The target is the plasmid maintenance system killer protein from the Terrabacteria group.

Target sequence: MAFERQAYKRLDILEAAPNKEALMQLPSNRFEALSGDRKGQYSIRINNKWRICFNWPDDSPTPFNIEIVDYH

Starting antibody Fv, with heavy (H:) and light (L:) chains each numbered sequentially: VH: EVQLLESGGGLVQPGGSLRLSCAASGFTLGLYAMNWVRQAPGKGLEWVSSISYTGAIIYYADSVKGRFTISRDNSKNTLYLQMNSLRAEDTAVYYCAGGPSSSYFPVWGQGTTVTVSS VL: DIQMTQSPSSLSASVGDRVTITCRSSQRIGKYLNWYQQKPGKAPKLLIFVASKLQSGVPSRFRGSGSETDFTLTISGLQPEDSATYYCQQSYRGILTFGGGTKVEIK

This is the structural model for those sequences.
Amino acid sequence: MAFERQAYKRLDILEAAPNKEALMQLPSNRFEALSGDRKGQYSIRINNKWRICFNWPDDSPTPFNIEIVDYH
Amino acid sequence: EVQLLESGGGLVQPGGSLRLSCAASGFTLGLYAMNWVRQAPGKGLEWVSSISYTGAIIYYADSVKGRFTISRDNSKNTLYLQMNSLRAEDTAVYYCAGGPSSSYFPVWGQGTTVTVSS
Amino acid sequence: DIQMTQSPSSLSASVGDRVTITCRSSQRIGKYLNWYQQKPGKAPKLLIFVASKLQSGVPSRFRGSGSETDFTLTISGLQPEDSATYYCQQSYRGILTFGGGTKVEIK
Repeated sequence: MAFERQAYKRLDILEAAPNKEALMQLPSNRFEALSGDRKGQYSIRINNKWRICFNWPDDSPTPFNIEIVDYH
Repeated sequence: EVQLLESGGGLVQPGGSLRLSCAASGFTLGLYAMNWVRQAPGKGLEWVSSISYTGAIIYYADSVKGRFTISRDNSKNTLYLQMNSLRAEDTAVYYCAGGPSSSYFPVWGQGTTVTVSS
Repeated sequence: DIQMTQSPSSLSASVGDRVTITCRSSQRIGKYLNWYQQKPGKAPKLLIFVASKLQSGVPSRFRGSGSETDFTLTISGLQPEDSATYYCQQSYRGILTFGGGTKVEIK
């Protein structure tokens, strides 16, 4: 219940954002550029355990490959 | 148990309209990115449309753009496809499909058949 | 739009054979490609996601590989229940596309 509400709120923030720079400007997102196997992706925080990962290159009007991941 | 069930298929004449529904049970639809995928008789899979978790991000295949409208009502755990100006080439089995990721579809419905014929 | 070209369109093989299906994209898509199996009269079933990750419950004889434009699905030790049509699907950007499919038949 609590996780689902937290996840949906963060998804709402992601989907409403006009670009990835807007995500960077909200400190609670804890926006990160990812490396390794996820190089080219970014993440924003749901809670201490979970993040939302996605792709958003400058020439894309929207994020894509959106996924909720366990992020210890 | 996680399930998707399509309904609303049937026989319709060219130029007609149909509304497909996809009822989700056993999970919260708002945490799934959702899609419609169709398959004409004896043919391959064709992606039709996608809708993001909240509904703010929507994409359509060029073949249906302007004629079909995808929507969702997360409070009713239901996905929809409004199909207008139907053509013979829209004849297919229509599946709803999706999952916790917007990239791949681990969950599929059983399909509903749409036949567009004079 | 990203077009996916699958080959062969059909093949026939014996139980125990190694079968390879290829999928080529019209542009570079990273590892954002998935594989599905479909048996007659049934909905597709996810096999492989993100080029090479095996979906839960899928036998380990299925293996995905490749990146960017060239991808393969390999079935090592073909079984009778693997008779099906296989589709690749790209998920790069907002428009999704499937390959044309590969029908696998048992001799």

All structures and effects described here are computational predictions evaluated at the binding interface, not measurements.

The first mutant combines H:L31->S and H:I57->V, and predicted affinity falls sharply. In the starting design, H:L31 in CDR-H1 rests against the target's helical residues E4 and Y8, while H:I57 in CDR-H2 lies against E15, T62 and P63. The mutant cannot be placed reliably on the target. Both changes remove nonpolar surface, which may weaken the fit, but their effects cannot be separated.

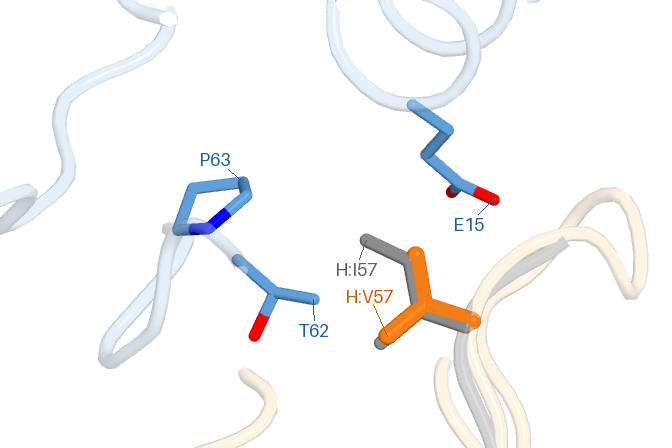
H:I57->V laid onto the earlier pose near target E15, T62 and P63, with the old side chain gray, the new one orange and target residues blue. In every panel, a dashed line is a polar contact in that particular model; a bond that most other predictions lack is treated as absent in the text.

Pairing H:L31->S with H:S103->A also gives a large predicted loss. H:S103 in CDR-H3 sits against target N65 and hydrogen-bonds to it, which an alanine side chain cannot do. The binding mode is again uncertain. Suspicion falls on the change shared with the previous mutant, since serine is much smaller and more polar than leucine.

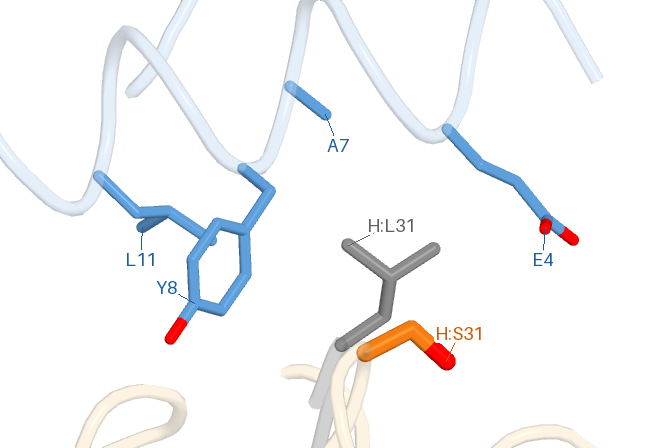
H:L31->S laid onto the earlier pose, with target E4, A7, Y8 and L11.

With H:L31->D and H:A56->D, the mutant comes out far behind in the prediction, and no dependable pose emerges. H:L31 originally contacts target E4 and Y8, and H:A56 in CDR-H2 only grazes E15. Each aspartate would bring a negative charge near a target glutamate, so repulsion is a plausible cause at either site.

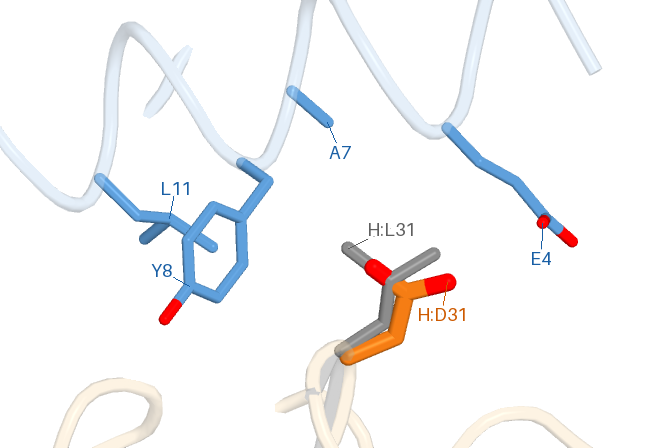
H:L31->D laid onto the earlier pose beside target E4, A7, Y8 and L11.

Predicted affinity is also much lower for H:L31->D with H:S102->I, whose placement remains unresolved. H:S102 in CDR-H3 hydrogen-bonds to the backbone of target N65 and I66, and isoleucine has no polar side-chain group to take part. These losses with serine or aspartate at H:31 suggest that the helix face prefers a hydrophobic partner, although no mutant alters H:L31 alone.

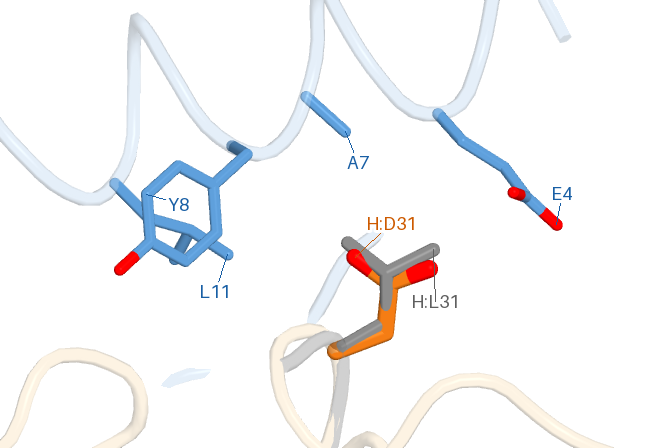
H:L31->D from this pair, overlaid on the earlier pose with target E4, A7, Y8 and L11.

The CDR-L3 changes L:S91->T and L:R93->I leave predicted affinity about the same, and the starting design is retained. L:S91 hydrogen-bonds to target N65, whereas threonine only brushes F64 and N65. Isoleucine at L:93 gives up the salt bridge to D59 but still lies against F64. Neither polar interaction seems essential, unless the changes offset each other.

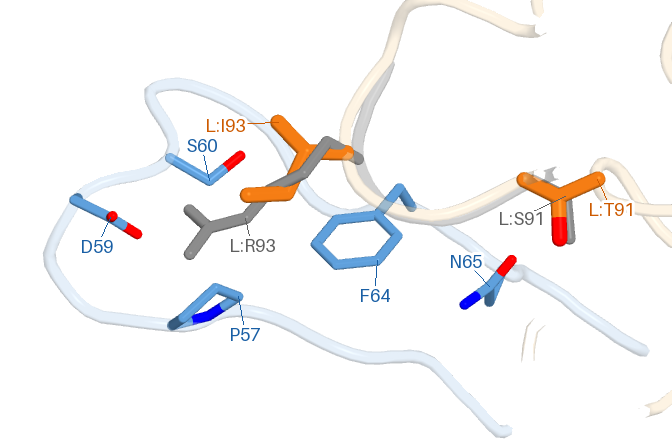
L:R93->I and L:S91->T, with target P57, D59, S60, F64 and N65.

L:S91->G alone produces a large predicted loss. Glycine makes no consistent contact with the target, and the disturbance reaches the heavy chain. H:S101 loses its hydrogen bond to the I66 backbone, H:S103 no longer sits snugly against N65, and H:L31 trades E4 for I68. The threonine mutant also lacks the bond from L:91 to N65, so that loss is an unlikely explanation. A side chain here may instead help hold the neighboring loops in shape.

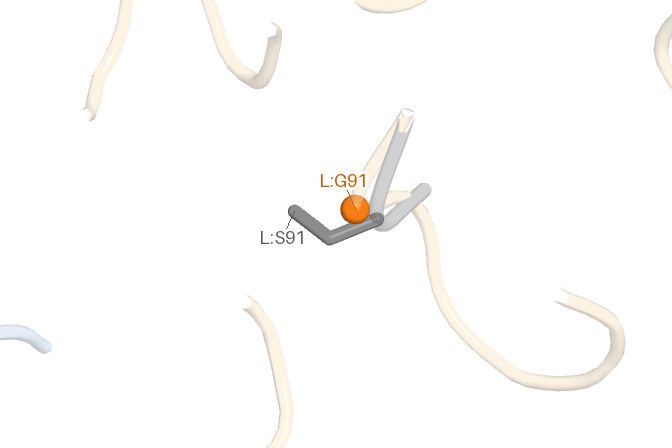
L:S91->G, with the old binder laid onto the new pose and no target residue close enough to be drawn.

Predicted affinity falls when L:Y32->R is combined with L:Y92->T. L:Y32 in CDR-L1 hydrogen-bonds to target N55 and lies against N55 and N65, while L:Y92 in CDR-L3 contacts F64. The mutant adopts a different pose, with arginine against P61 and threonine making no lasting contact. Removing both aromatic rings probably loosens the light chain's hold on this loop region, though the share due to each is unknown.

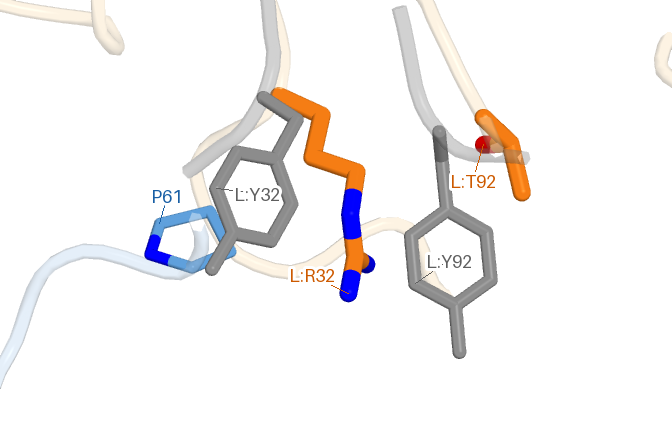
L:Y32->R and L:Y92->T near target P61, with the old binder laid onto the new pose.

The single change H:S102->R comes out far behind in the prediction. The original serine sits close to the target's main chain, hydrogen-bonding to the backbone of N65 and I66, with its own backbone pairing with that of I66. The arginine mutant has no trustworthy pose. Its long, positively charged side chain may fit poorly where the two backbones approach so closely.

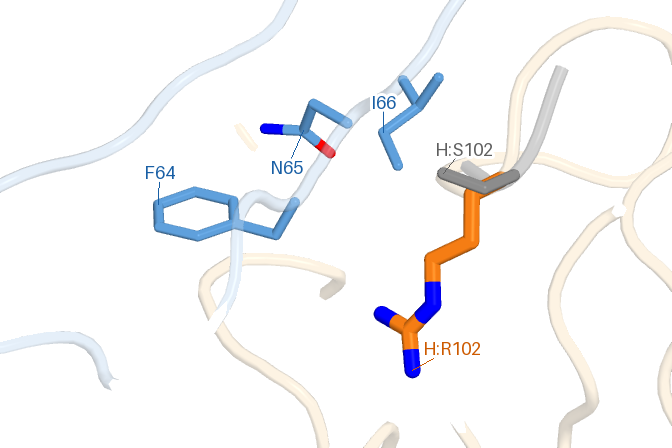
H:S102->R beside target F64, N65 and I66.

For H:S52->D, predicted affinity is lower. The serine in CDR-H2 hydrogen-bonds to target E15. Aspartate still touches E15, but it replaces a hydrogen-bond donor with a carboxylate close to another carboxylate. The lost bond and the repulsion between like charges probably account for the result.

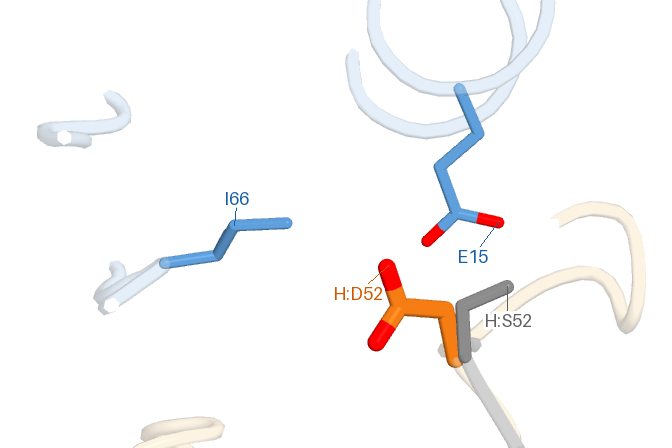
H:S52->D with target E15 and I66.

L:Y32->F gives a predicted loss, although it removes only a hydroxyl group. Phenylalanine cannot hydrogen-bond to target N55, and the ring leaves N55 and N65 for P61 and T62. The pose shifts with it: H:T28 and H:L31 lose E4, and H:S52 bonds to D12 instead of E15. The tyrosine hydroxyl therefore appears to help set the position of the whole antibody.

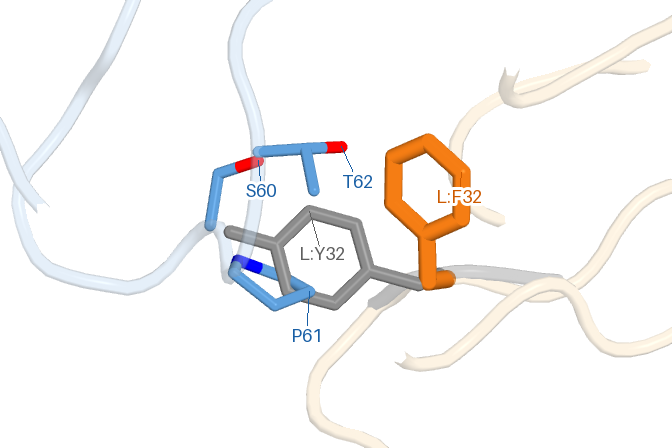
L:Y32->F with target S60, P61 and T62, the old binder laid onto the new pose.

Together, H:G30->W and H:S102->I lower predicted affinity. Glycine in CDR-H1 has only glancing contact with target Y8 and L11, whereas tryptophan lies against E4 and Y8. Isoleucine contacts N65 and I66 and keeps the backbone pairing with I66, but loses the serine's other hydrogen bonds. The bonds from H:S101 to I66 and from L:S91 to N65 also disappear. The added surface and a new salt bridge from L:K53 to D37 apparently fail to compensate, but neither change can be blamed alone.

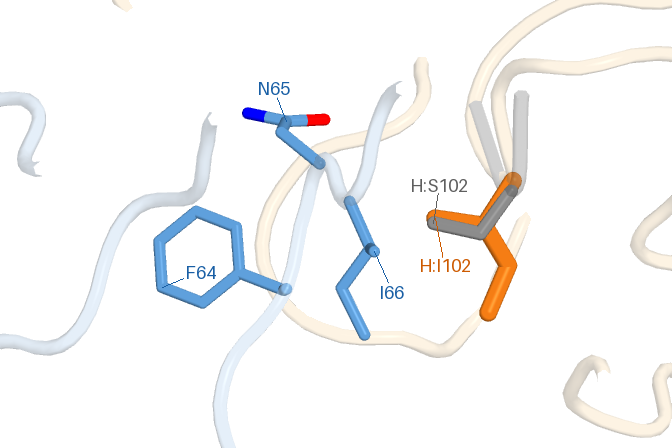
H:S102->I with target F64, N65 and I66.

The L:Y32->H mutant comes out behind in the prediction. Histidine leaves target N55 and N65 for P61, and the pose shifts much as it does with phenylalanine, again costing the contacts with E4 and the bond from H:S52 to E15. Histidine is aromatic and can form hydrogen bonds, but it is shorter than tyrosine. All the replacements tried here are consistent with a need for tyrosine's particular reach toward N55.

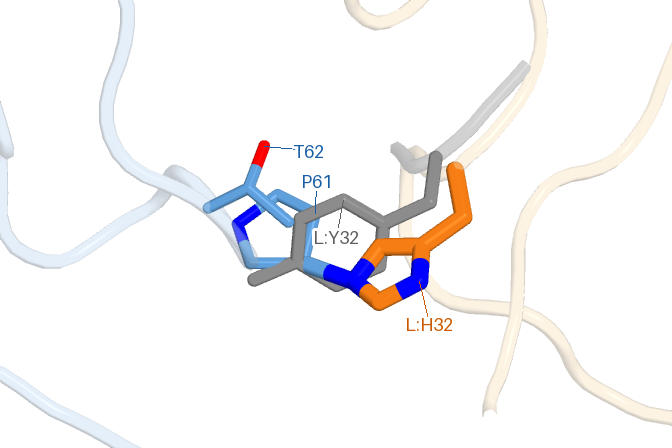
L:Y32->H near target P61 and T62, with the old binder laid onto the new pose.

Combining H:Y53->L with H:S101->G results in a predicted loss. H:Y53 in CDR-H2 lies against target L11, E15 and I66 and hydrogen-bonds to the I66 backbone. Leucine keeps the hydrophobic contacts with L11 and I66 and the main-chain bond to E15, but cannot make the bond to I66. Glycine at H:101 likewise gives up a bond to the I66 backbone and barely reaches E67. With L:Y92 also leaving F64, the loss may reflect a looser grip on this stretch of the target.

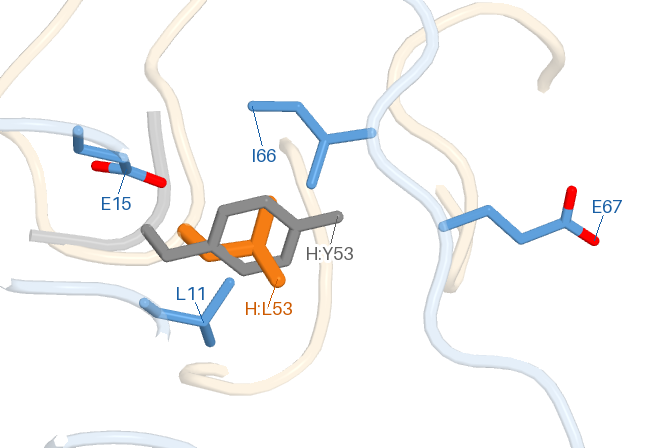
H:Y53->L with target L11, E15, I66 and E67.

Predicted affinity is essentially unchanged by L:R93->K, which is not carried forward. Lysine preserves both the salt bridge to target D59 and the contact with F64, although H:S103 loses its hydrogen bond to N65. Arginine, lysine and isoleucine all touch F64, so the nonpolar part of the side chain may matter more here than its charge.

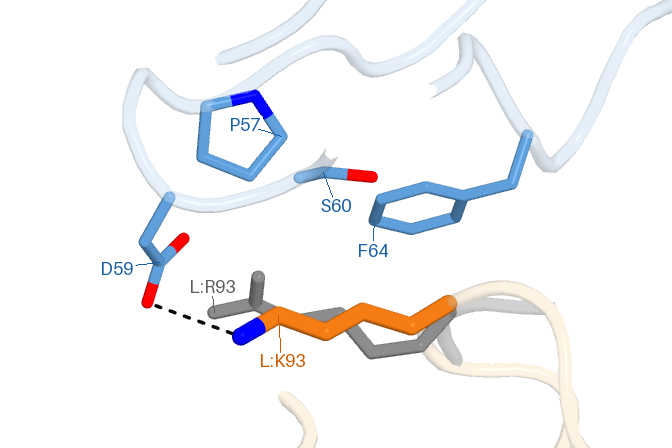
L:R93->K with target P57, D59, S60 and F64.

With H:S102->D, predicted affinity rises, and this mutant becomes the best design so far. Aspartate keeps the hydrogen bonds to the backbone of target N65 and I66, including the main-chain pairing, and adds close contact with both residues. A short carboxylate is a good acceptor for backbone NH groups, a role that neither isoleucine nor arginine can fill. This probably outweighs the contacts lost nearby, those of H:S103 and L:S91 with N65 and of L:Y32 with N55.

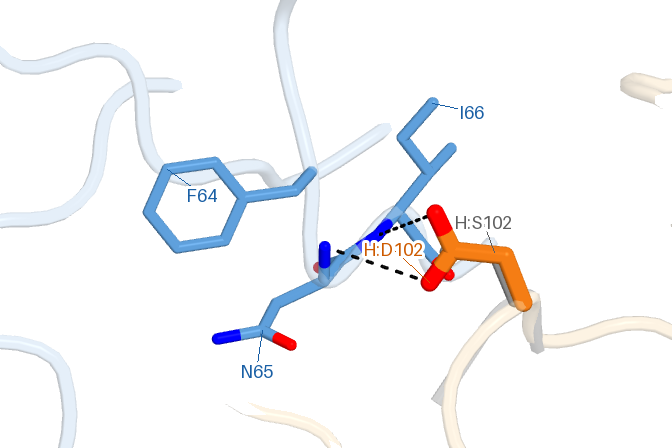
H:S102->D beside target F64, N65 and I66.

Adding H:G30->S and H:A56->Q to the H:S102->D design yields a further predicted gain, and both changes are kept. Serine rests against target Y8, which glycine scarcely reaches. Where alanine only grazes E15, glutamine lies along E15 and A16, hydrogen-bonds to D12 and bonds to E15 through its backbone. Its neutral amide can donate to this acidic patch without the repulsion expected of aspartate. Elsewhere, L:K31 gains a hydrogen bond to the D37 backbone and H:T28 loses its bond to E4. The new contacts at H:56 are more extensive, but the gain can be credited only to the pair.

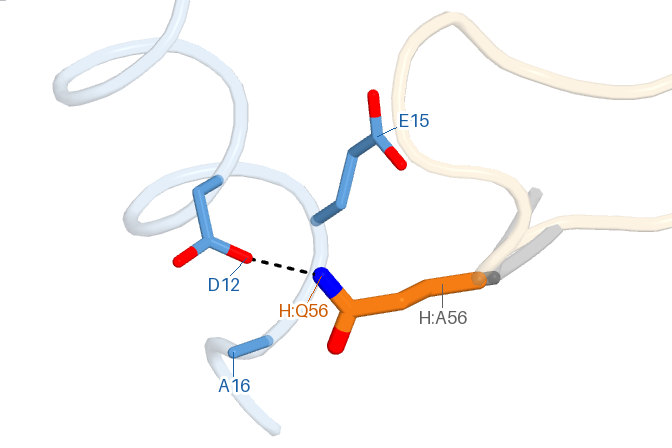
H:A56->Q with target D12, E15 and A16.

The best design overall carries H:G30->S, H:A56->Q and H:S102->D. Its predicted affinity is much higher than that of the starting design, and its interface is modelled with confidence.

Final sequence: VH: EVQLLESGGGLVQPGGSLRLSCAASGFTLSLYAMNWVRQAPGKGLEWVSSISYTGQIIYYADSVKGRFTISRDNSKNTLYLQMNSLRAEDTAVYYCAGGPSDSYFPVWGQGTTVTVSS VL: DIQMTQSPSSLSASVGDRVTITCRSSQRIGKYLNWYQQKPGKAPKLLIFVASKLQSGVPSRFRGSGSETDFTLTISGLQPEDSATYYCQQSYRGILTFGGGTKVEIK

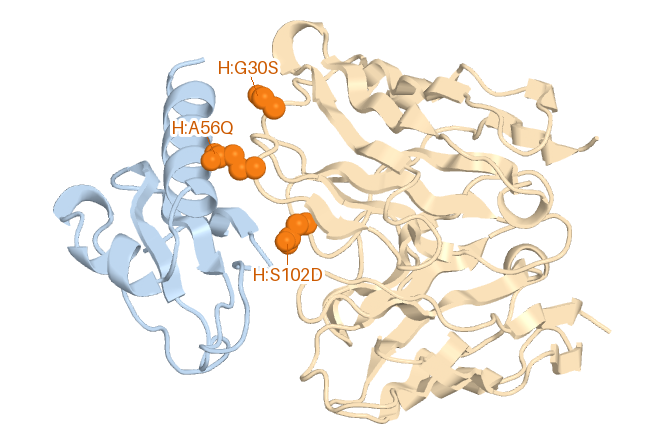
The whole final complex, with the target pale blue, the binder pale orange and the side chains that differ from the start as orange spheres.

The predictions favor a binder that holds both the target's helix face from E4 to A16 and its loop from T62 to I66. On the helix, they favor hydrophobic side chains against A7, Y8 and L11, as supplied by H:L31 and H:Y53, with small H:S30 alongside Y8. The acidic D12 and E15 suit neutral hydrogen-bond donors such as H:S52, H:T54 and H:Q56. An added negative charge beside E15 is disfavored, and every mutant with a short polar residue at H:31 fares poorly, though always alongside another change.

On the loop, the backbone of N65 and I66 favors a short hydrogen-bond acceptor at H:102, with aspartate ahead of serine, while arginine and probably isoleucine are best avoided. The predictions also favor tyrosine at L:32 to reach N55, a small side chain rather than glycine at L:91, and continued contact with F64 from L:Y92 and L:93, where the salt bridge to D59 appears optional.